Q: The target is a DUF1033 family protein from Granulicatella: MYCVIQTKGVDEPWWMMDDWKEMIVLEEFCSTLEEAKELYKQLVETYTAKYQMKREKHFSCAFWDENECEYCESCEDCLQIYYGVLILTPEGKLYSEGE

The starting nanobody, numbered sequentially along its chain, is: QVQLQESGGGLVQPGGSLRLSCAASGFPISTGNMYWVRQAPEKGLEWVSTIYRPGNAAYYKDSVKGRFTVSRDNAKNTLYLQMNSLKPEDAAQYYCAKSISDQYYQEYSDDGPFYRGQGTQVTVSS

Predicted starting complex, target first:
């Protein structure tokens, strides 16, 4: 099954950094890629209404508010908080748009 | 125009070292986070390291922590990856990367939601 995930973290979700699953706040499973793409589009529309800043390409999207950050002691600065919407393949990999 | 050009790859024996360079143009590397990613044949891209905009924090994939060091020279607009104690599982095409469509550099790319260069090949063999 395909999975549409919603994430929250201090990096864009598509980097798939170690422990990236800890950024997942919601998962929705779909039987087909077409269903996953439709759900992705609906979620992106919802987030677009809430956030001024957006980065999107090939069914991967991140949203943010420049005023929302998380202090990083080792950085001695705030790190930008990102909200992500992505599709995972049945193998658990990021659906990488090439088609 | 954003361009990233990796270099410094090569063939080394297990336990050897290489230093990768990523020359950036069209944007200051000091303005955002920079990433190293790699790809082995017929596998997906794998995150290796992040260096955050403040310049004091770098994070690493667990399997390379303690062996790899990311750094940048803002005056040369260049990102580096020092790779020590190389293992066969580190063999891959290495890319430096940045996110697309940040506030200062909103443009489209065919490679997905980030920019990367052509990469540089690291081969580790006995």
């Amino acid at each position: 099954m395909y999975c549409v995930i919603q994430t929250k973290g201090v990096d864009e979700p598509w980097w798939m950094m170690d422990d990236w699953k800890e950024m997942i706040v919601l998962e929705e499973f779909c039987s087909t890629l077409e269903e996953a793409k439709e759900l992705y589009k609906q979620l992106v529309e919802t987030y677009t209404a809430k956030y001024q800043m957006k980065r999107e390409k090939h069914f991967s999207c991140a949203f943010w508010d420049e005023n929302e950050c998380e202090y990083c002691e080792s950085c001695e600065d705030c790190l930008q908080i990102y909200y992500g919407v992505l599709i995972l393949t049945p193998e658990g990999k990021l659906y990488s748009e090439g088609e | 125009q954003v361009q990233l050009q990796e270099s410094g790859g090569g063939l080394v024996q297990p336990g050897g070292s290489l230093r990768l360079s990523c020359a950036a143009s069209g944007f200051p590397i000091s303005t955002g986070n920079m990433y190293w990613v790699r790809q082995a044949p017929e596998k997906g891209l794998e995150w290796v390291s992040t260096i955050y905009r403040p310049g004091n924090a770098a994070y690493y994939k667990d399997s390379v922590k303690g062996r790899f060091t990311v750094s940048r020279d803002n005056a040369k607009n260049t990102l580096y990856l020092q790779m020590n104690s190389l293992k066969p599982e580190d063999a891959a095409q290495y890319y430096c990367a940045k996110s697309i469509s940040d506030q200062y550099y909103q443009e489209y790319s065919d490679d997905g939601p980030f920019y990367r260069g052509q990469g540089t090949q690291v081969t580790v063999s006995s």

A: All structures and binding outcomes here are predictions, with no laboratory measurements behind them.

Q: What do S99K and S109D, both in CDR3, do in the first round?

A: They are predicted to be very harmful, so the starting design remains the reference, the best so far. Its Ser99 hydrogen-bonds to target Glu12 and rests against Arg55, while its Ser109 makes a backbone hydrogen bond to target Lys57. The variant has no reliable bound structure, and neither mutation can be blamed alone.

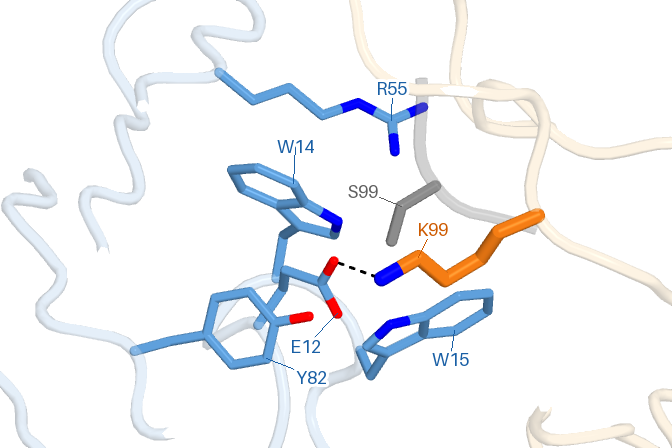
S99K is shown with the old side chain gray, the new one orange, and target Glu12, Trp14, Trp15, Arg55 and Tyr82 blue. Dashes in these pictures mark polar contacts in a single prediction; only those that persist from model to model count as bonds in the text.

Q: What about S99T with G112V, in the same loop?

A: The modelled interaction gets much weaker, and both are dropped. Threonine keeps a hydroxyl that could reach target Glu12 but adds a methyl branch, and valine replaces a glycine that only grazes target Lys57. Crowding or lost loop flexibility is plausible, though no dependable complex emerges to show either.

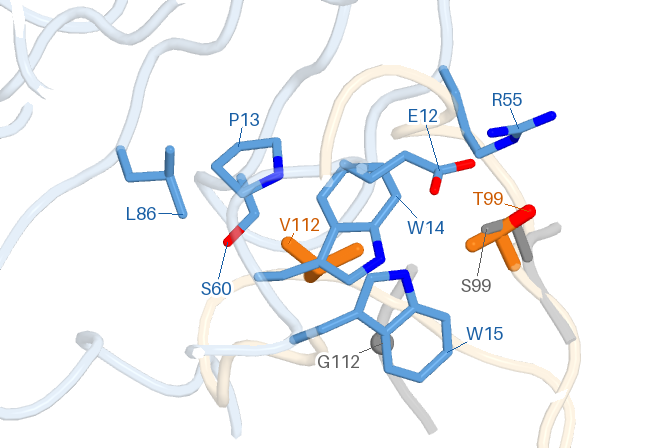
S99T and G112V appear with target residues including Glu12, Trp14, Trp15 and Arg55.

Q: How does Y105G, also in CDR3, fare?

A: It gives a better predicted binder and becomes the reference. Neither tyrosine nor glycine holds a steady target contact here, but the rest of the loop shifts. Binder Ile100 gains packing against target Trp14 and Arg55, and binder Ser101 against target Tyr82. Meanwhile, binder Ser99 and Pro113 stop packing against target Arg55 and Lys57, respectively. Glycine's flexibility may let the loop settle differently.

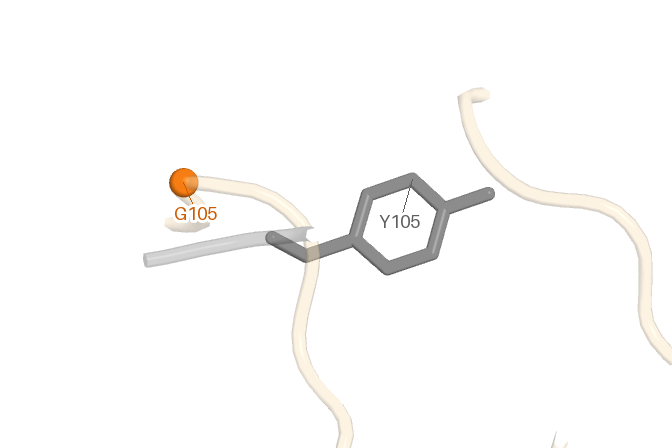
Y105G is shown with no target residue near enough to draw.

Q: And Y35W in CDR1, with P113D and F114I in CDR3?

A: That combination underperforms badly in silico and is discarded. In the reference, Tyr35 hydrogen-bonds to target Trp15 and lies against it and Met17, while binder Pro113 and Phe114 cover target Trp14 and Trp15, respectively. The variant cannot be placed with confidence. Changing shapes and adding a charge could all disturb this largely nonpolar patch.

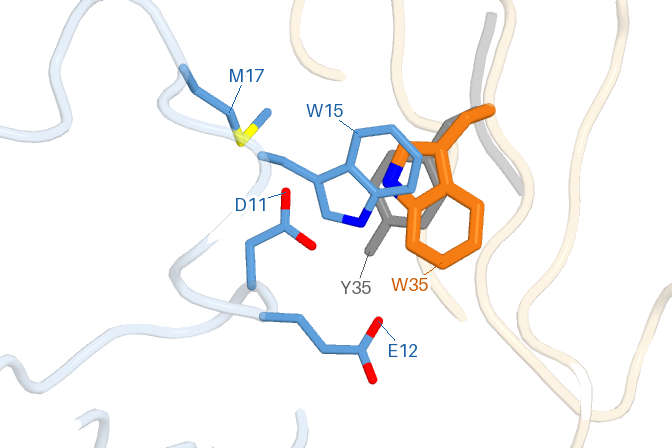
Y35W is drawn beside target Asp11, Glu12, Trp15 and Met17.

Q: What happens with S99W, I100T and Q103E in CDR3?

A: The result is a far poorer predicted binder, so the reference stands. Tryptophan removes the hydroxyl that bonds to target Glu12, and threonine offers less nonpolar surface than isoleucine to target Trp14 and Arg55. Binder Gln103 has no steady contact to lose. Without a trustworthy complex, the individual effects stay unresolved.

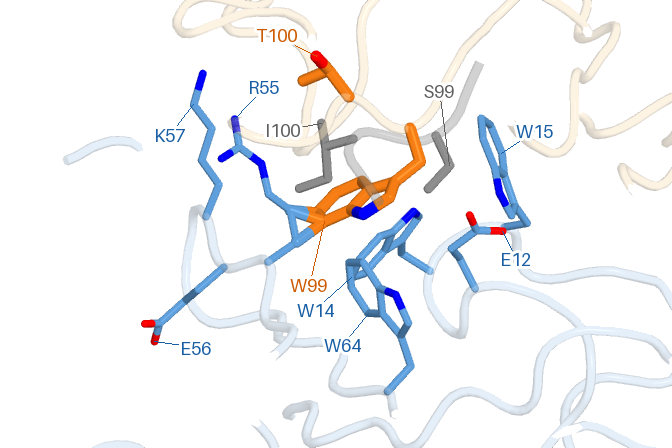
S99W and I100T are shown among target residues including Glu12, Trp14, Arg55 and Trp64.

Q: What does Y35I do by itself?

A: It is predicted to be harmless but brings no clear gain, so the reference keeps Tyr35. Isoleucine still touches target Trp15, giving up the hydrogen bond to it and the packing against Met17. Elsewhere, binder Asp110 gains a backbone hydrogen bond to target His58, which may offset those losses.

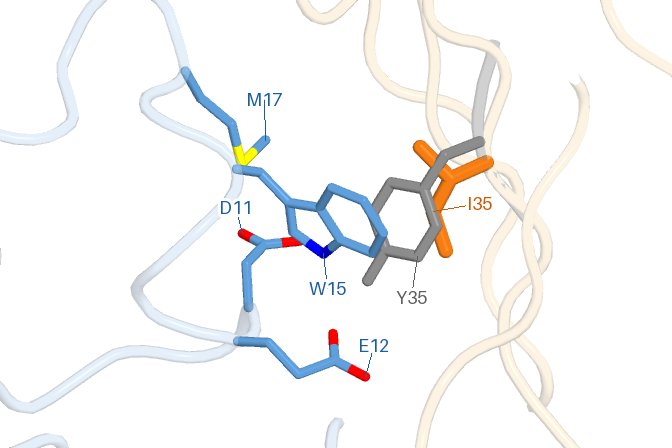
Target Asp11, Glu12, Trp15 and Met17 surround Y35I.

Q: How about Y52R, in CDR2?

A: The modelled interaction gets far weaker, and this round leaves the reference unchanged. Binder Tyr52 hydrogen-bonds to target Asp11 and packs against it and Leu79. Arginine could in principle pair with that aspartate, but this variant yields no convincing complex, and the contacts don't explain why.

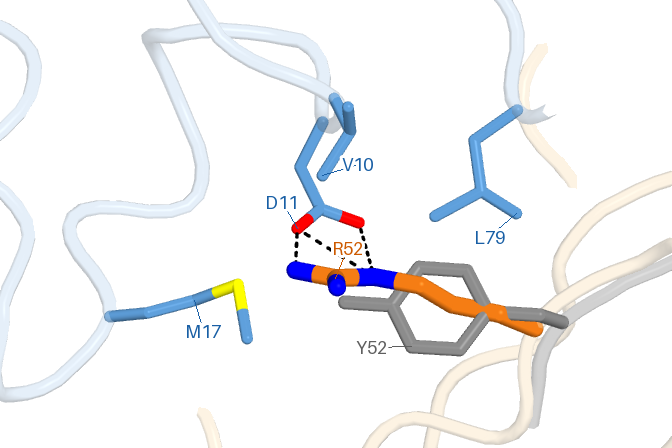
Y52R appears with target Val10, Asp11, Met17 and Leu79.

Q: And Q103Y, in CDR3?

A: It underperforms in silico and is not kept. Neither the glutamine nor the tyrosine touches the target consistently, so the contacts offer no explanation.

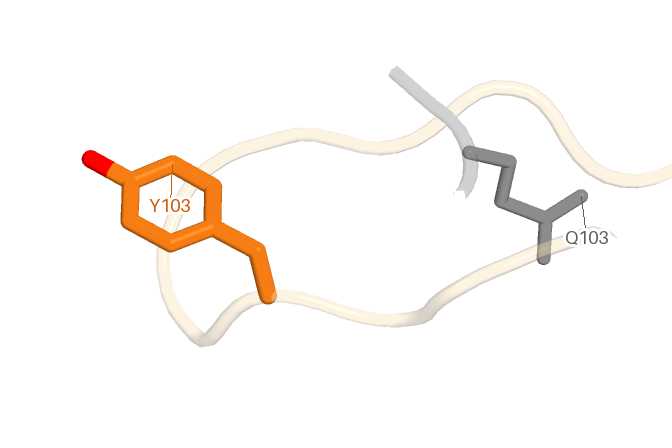
Q103Y is shown without target residues, as none lies close enough.

Q: What comes of P54K and A57M in CDR2, together with F114Y?

A: The set is predicted to be helpful, and all three enter the reference. Binder Pro54 lies against target Cys75, Asp77 and Leu79, whereas the lysine lies along Glu76 and Asp77 and hydrogen-bonds to the Glu76 backbone. A positive side chain plausibly suits that acidic stretch. Methionine keeps alanine's contact with target Cys75 and also reaches Ser74, while binder Tyr114 touches target Trp14 as well as Trp15.

Elsewhere, binder Tyr35 gains packing against target Glu12, binder Trp47 meets target Trp15, and binder Asn56 hydrogen-bonds to the backbone of target Cys75. No single mutation can take the credit.

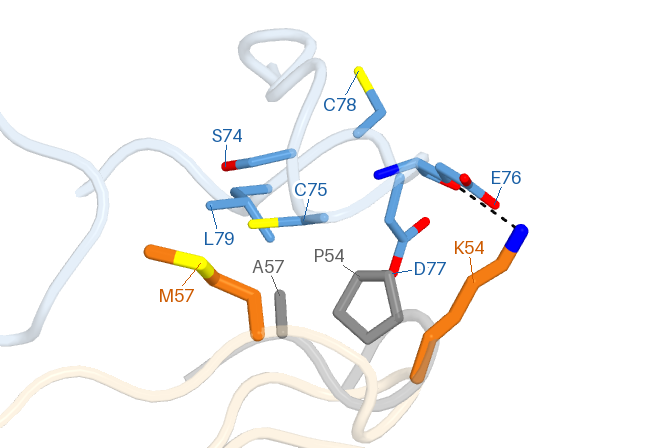
P54K and A57M are drawn along the target stretch from Ser74 to Leu79.

Q: What about S99E and D102E, in CDR3?

A: They make a much poorer predicted binder and are left behind. Binder Ser99 only brushes target Glu12 and Tyr82. Glutamate there packs against Tyr82 and hydrogen-bonds to it, but brings its negative charge close to Glu12. Binder Glu102 skims target Lys54, Arg55 and Trp64, where aspartate has no steady contact.

Binder Tyr35 also loses its packing against target Glu12, and binder Asp110 loses a salt bridge to target Lys57 and a backbone hydrogen bond to His58. Repulsion and these losses may outweigh the new contacts.

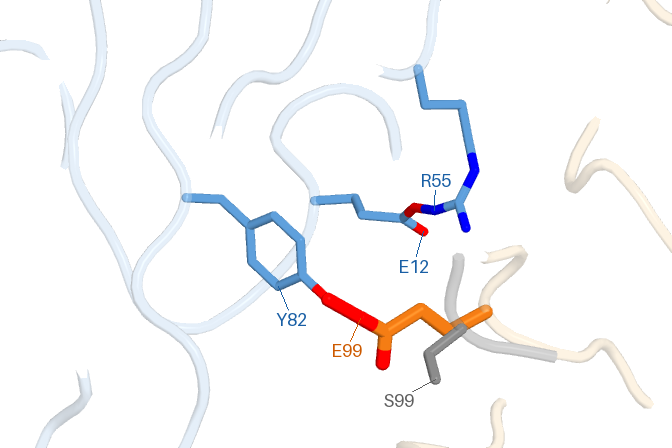
S99E is shown with target Glu12, Arg55 and Tyr82.

Q: How does Y52R do when paired with S109Y?

A: The pair outperforms the reference in silico, and both are carried forward. Binder Arg52 turns tyrosine's hydrogen bond with target Asp11 into a salt bridge, keeping the contact with Leu79 but not Cys75. Binder Tyr109 has no steady contact, where serine grazes target Arg55 and Lys57. Binder Tyr35 shifts its packing from target Glu12 to Asp11, and binder Pro113 loses packing against target Lys57.

Since Y52R alone is predicted to be very harmful in an earlier reference, its effect seems to depend on context, perhaps the remodelled CDR2 or the accompanying S109Y.

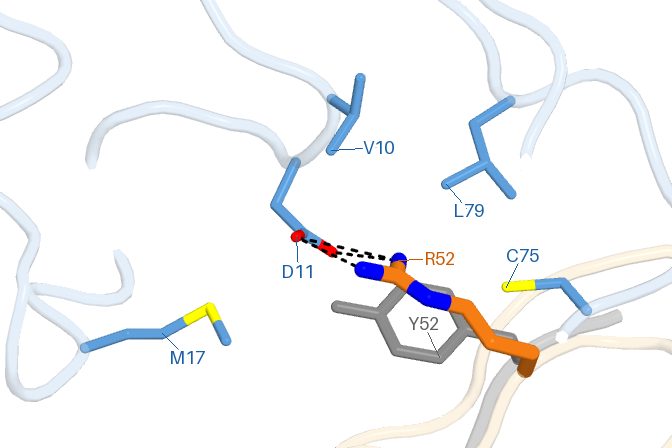
Y52R is drawn near target Val10, Asp11, Met17, Cys75 and Leu79.

Q: What does Y35M do?

A: It is predicted to be very harmful, so Tyr35 stays. That tyrosine now hydrogen-bonds to target Asp11 and Glu12 and packs against Asp11 and Trp15. Methionine lacks both ring and hydroxyl, and no reliable complex results. Isoleucine lacks them too and is tolerated earlier, so either side-chain shape matters or the hydroxyl counts for more in this reference.

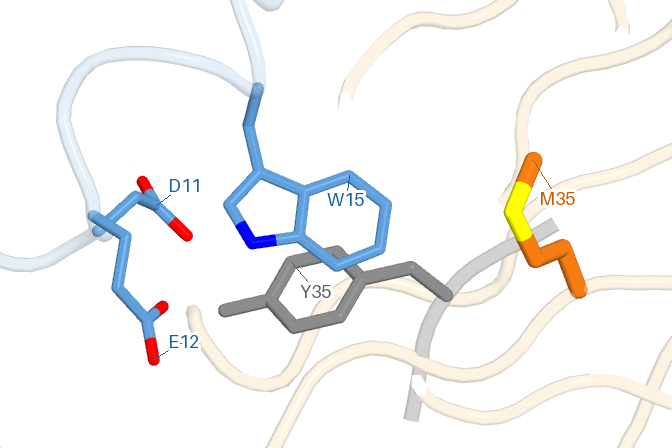
Y35M appears beside target Asp11, Glu12 and Trp15.

Q: And S99D with Q103Y?

A: The modelled interaction gets much weaker, and neither is adopted. Aspartate puts a negative charge where serine lightly touches target Glu12 and Tyr82, and tyrosine replaces a glutamine that now hydrogen-bonds to target Glu66. Repulsion and a lost bond are possible, but the variant's placement is too uncertain to tell.

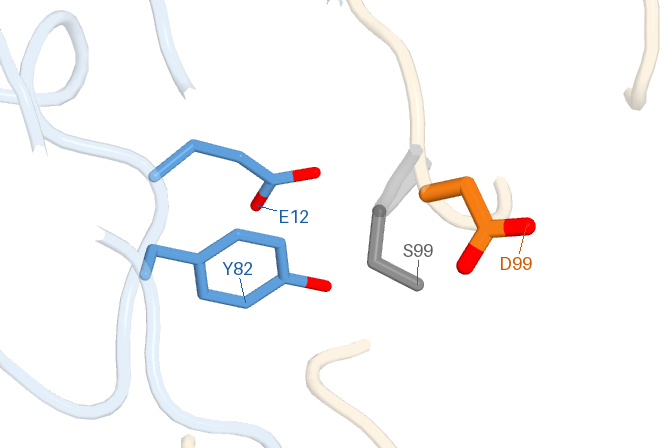
S99D is shown next to target Glu12 and Tyr82.

Q: What follows from M57T and I100W?

A: This variant underperforms severely in silico, and the reference holds. Binder Ile100 nestles among target Glu12, Trp14, Arg55, Trp64 and Tyr82, with a backbone hydrogen bond to Glu12. Tryptophan may be too large for that pocket, and threonine too short to replace methionine against target Ser74 and Cys75. There is no credible bound structure to check either idea.

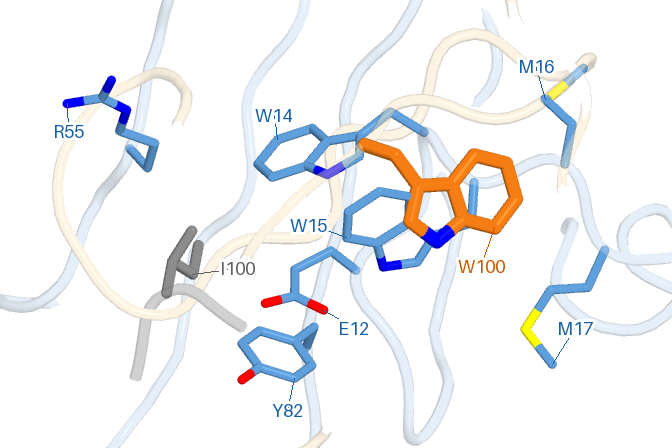
I100W is drawn among target residues including Glu12, Trp14, Arg55 and Tyr82.

Q: How about M57G with P113I?

A: Together they are predicted to be strongly harmful and are set aside. Glycine removes the side chain that meets target Ser74 and Cys75. Binder Pro113 sits against target Trp14 and Ser60 with a backbone hydrogen bond to Arg55, and its ring may help shape CDR3. The variant finds no well-defined position on the target.

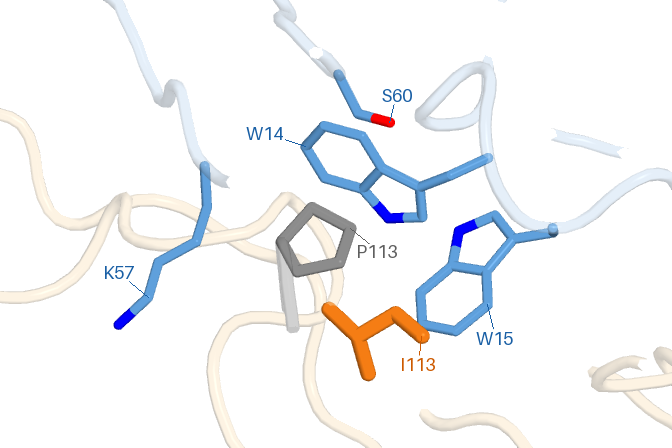
P113I appears with target Trp14, Trp15, Lys57 and Ser60.

Q: What do R52H, M57P and Y114F do together?

A: They give a far poorer predicted binder, and none is retained. Histidine replaces the arginine paired with target Asp11, proline restricts the backbone beside target Ser74 and Cys75, and phenylalanine removes the hydroxyl from the ring against target Trp14 and Trp15. Any of these could contribute, and no dependable complex distinguishes them.

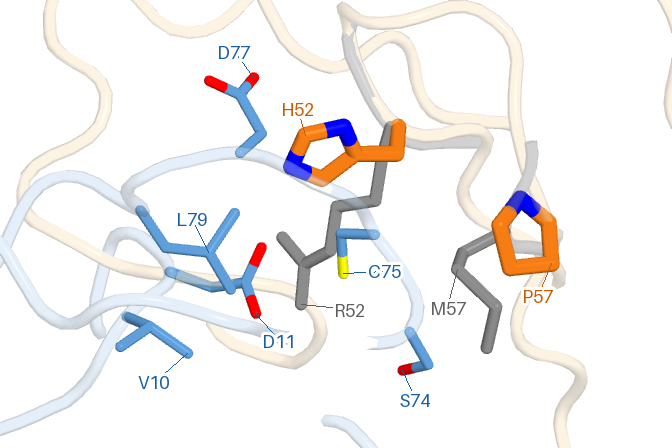
R52H and M57P are shown with target residues including Asp11, Ser74, Cys75 and Leu79.

Q: And R52H alone?

A: The modelled interaction gets far weaker, so Arg52 remains. Histidine is shorter and mostly uncharged, so it probably cannot reproduce the salt bridge to target Asp11 while touching Leu79. Its own contacts cannot be assigned reliably.

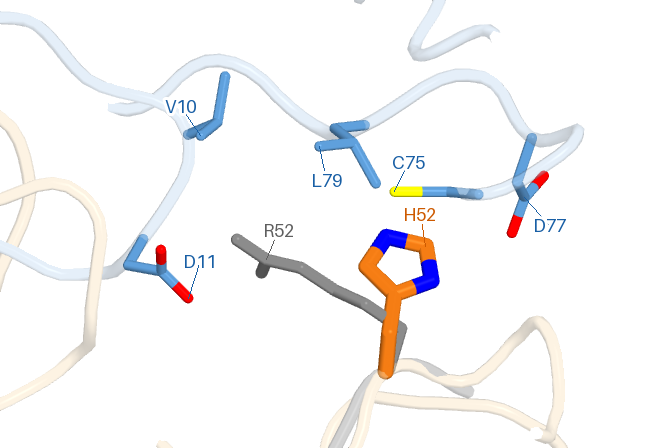
R52H is drawn beside target Val10, Asp11, Cys75, Asp77 and Leu79.

Q: What about K54H?

A: It underperforms by a wide margin in silico, and the reference keeps Lys54. The variant has no clear bound arrangement. Histidine may lack the reach and charge that let lysine lie along target Glu76 and Asp77 and hydrogen-bond to the Glu76 backbone.

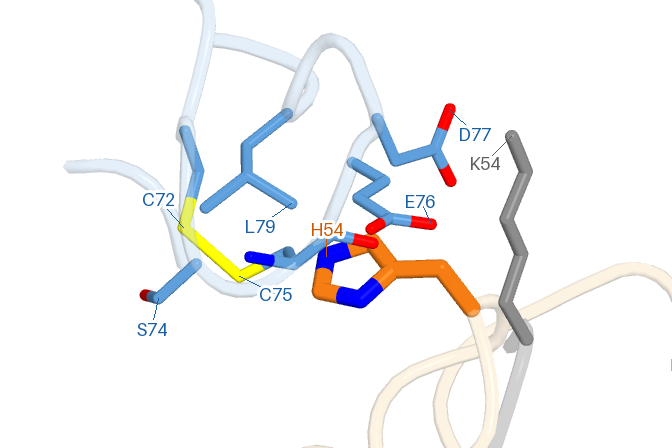
K54H appears among target residues including Cys75, Glu76, Asp77 and Leu79.

Q: Which design comes out best overall?

A: The one carrying Y52R, P54K, A57M, Y105G, S109Y and F114Y, a far better predicted binder than the start, with a confidently modelled interface: QVQLQESGGGLVQPGGSLRLSCAASGFPISTGNMYWVRQAPEKGLEWVSTIRRKGNMAYYKDSVKGRFTVSRDNAKNTLYLQMNSLKPEDAAQYYCAKSISDQYGQEYYDDGPYYRGQGTQVTVSS

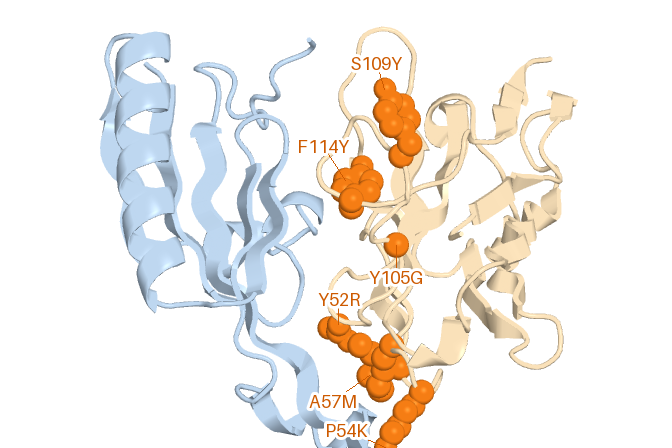
The whole complex shows the target in pale blue and the binder in pale orange, with side chains that differ from the start as orange spheres.

Q: What does this target want from a binder?

A: The predictions favor nonpolar and aromatic cover for target Trp14 and Trp15. Binder Tyr35, Val37, Trp47, Ala97 and Tyr114 surround Trp15, while binder Ile100, Pro113 and Tyr114 meet Trp14.

They also favor long, positive side chains facing the target's acidic residues: binder Arg52 at Asp11, Arg53 at Asp77, Lys54 along Glu76 and Asp77, and Lys61 at Asp18. Arg52 is favored only in the company of other mutations. Binder Asn56 and Met57 engage target Ser74 and Cys75, and hydrogen bonds run from binder Tyr35 to target Asp11 and Glu12, from binder Ser101 to target Tyr82, and from binder Gln103 to target Glu66. Away from the contacts, glycine at binder position 105 is preferred to tyrosine.

On the binder, the predictions argue against histidine at 52 or 54 and methionine at 35. They also favor keeping the small, neutral Ser99 near target Glu12, along with binder Met57, Ile100 and Pro113, though every replacement of those four comes with other mutations, which makes that advice less certain.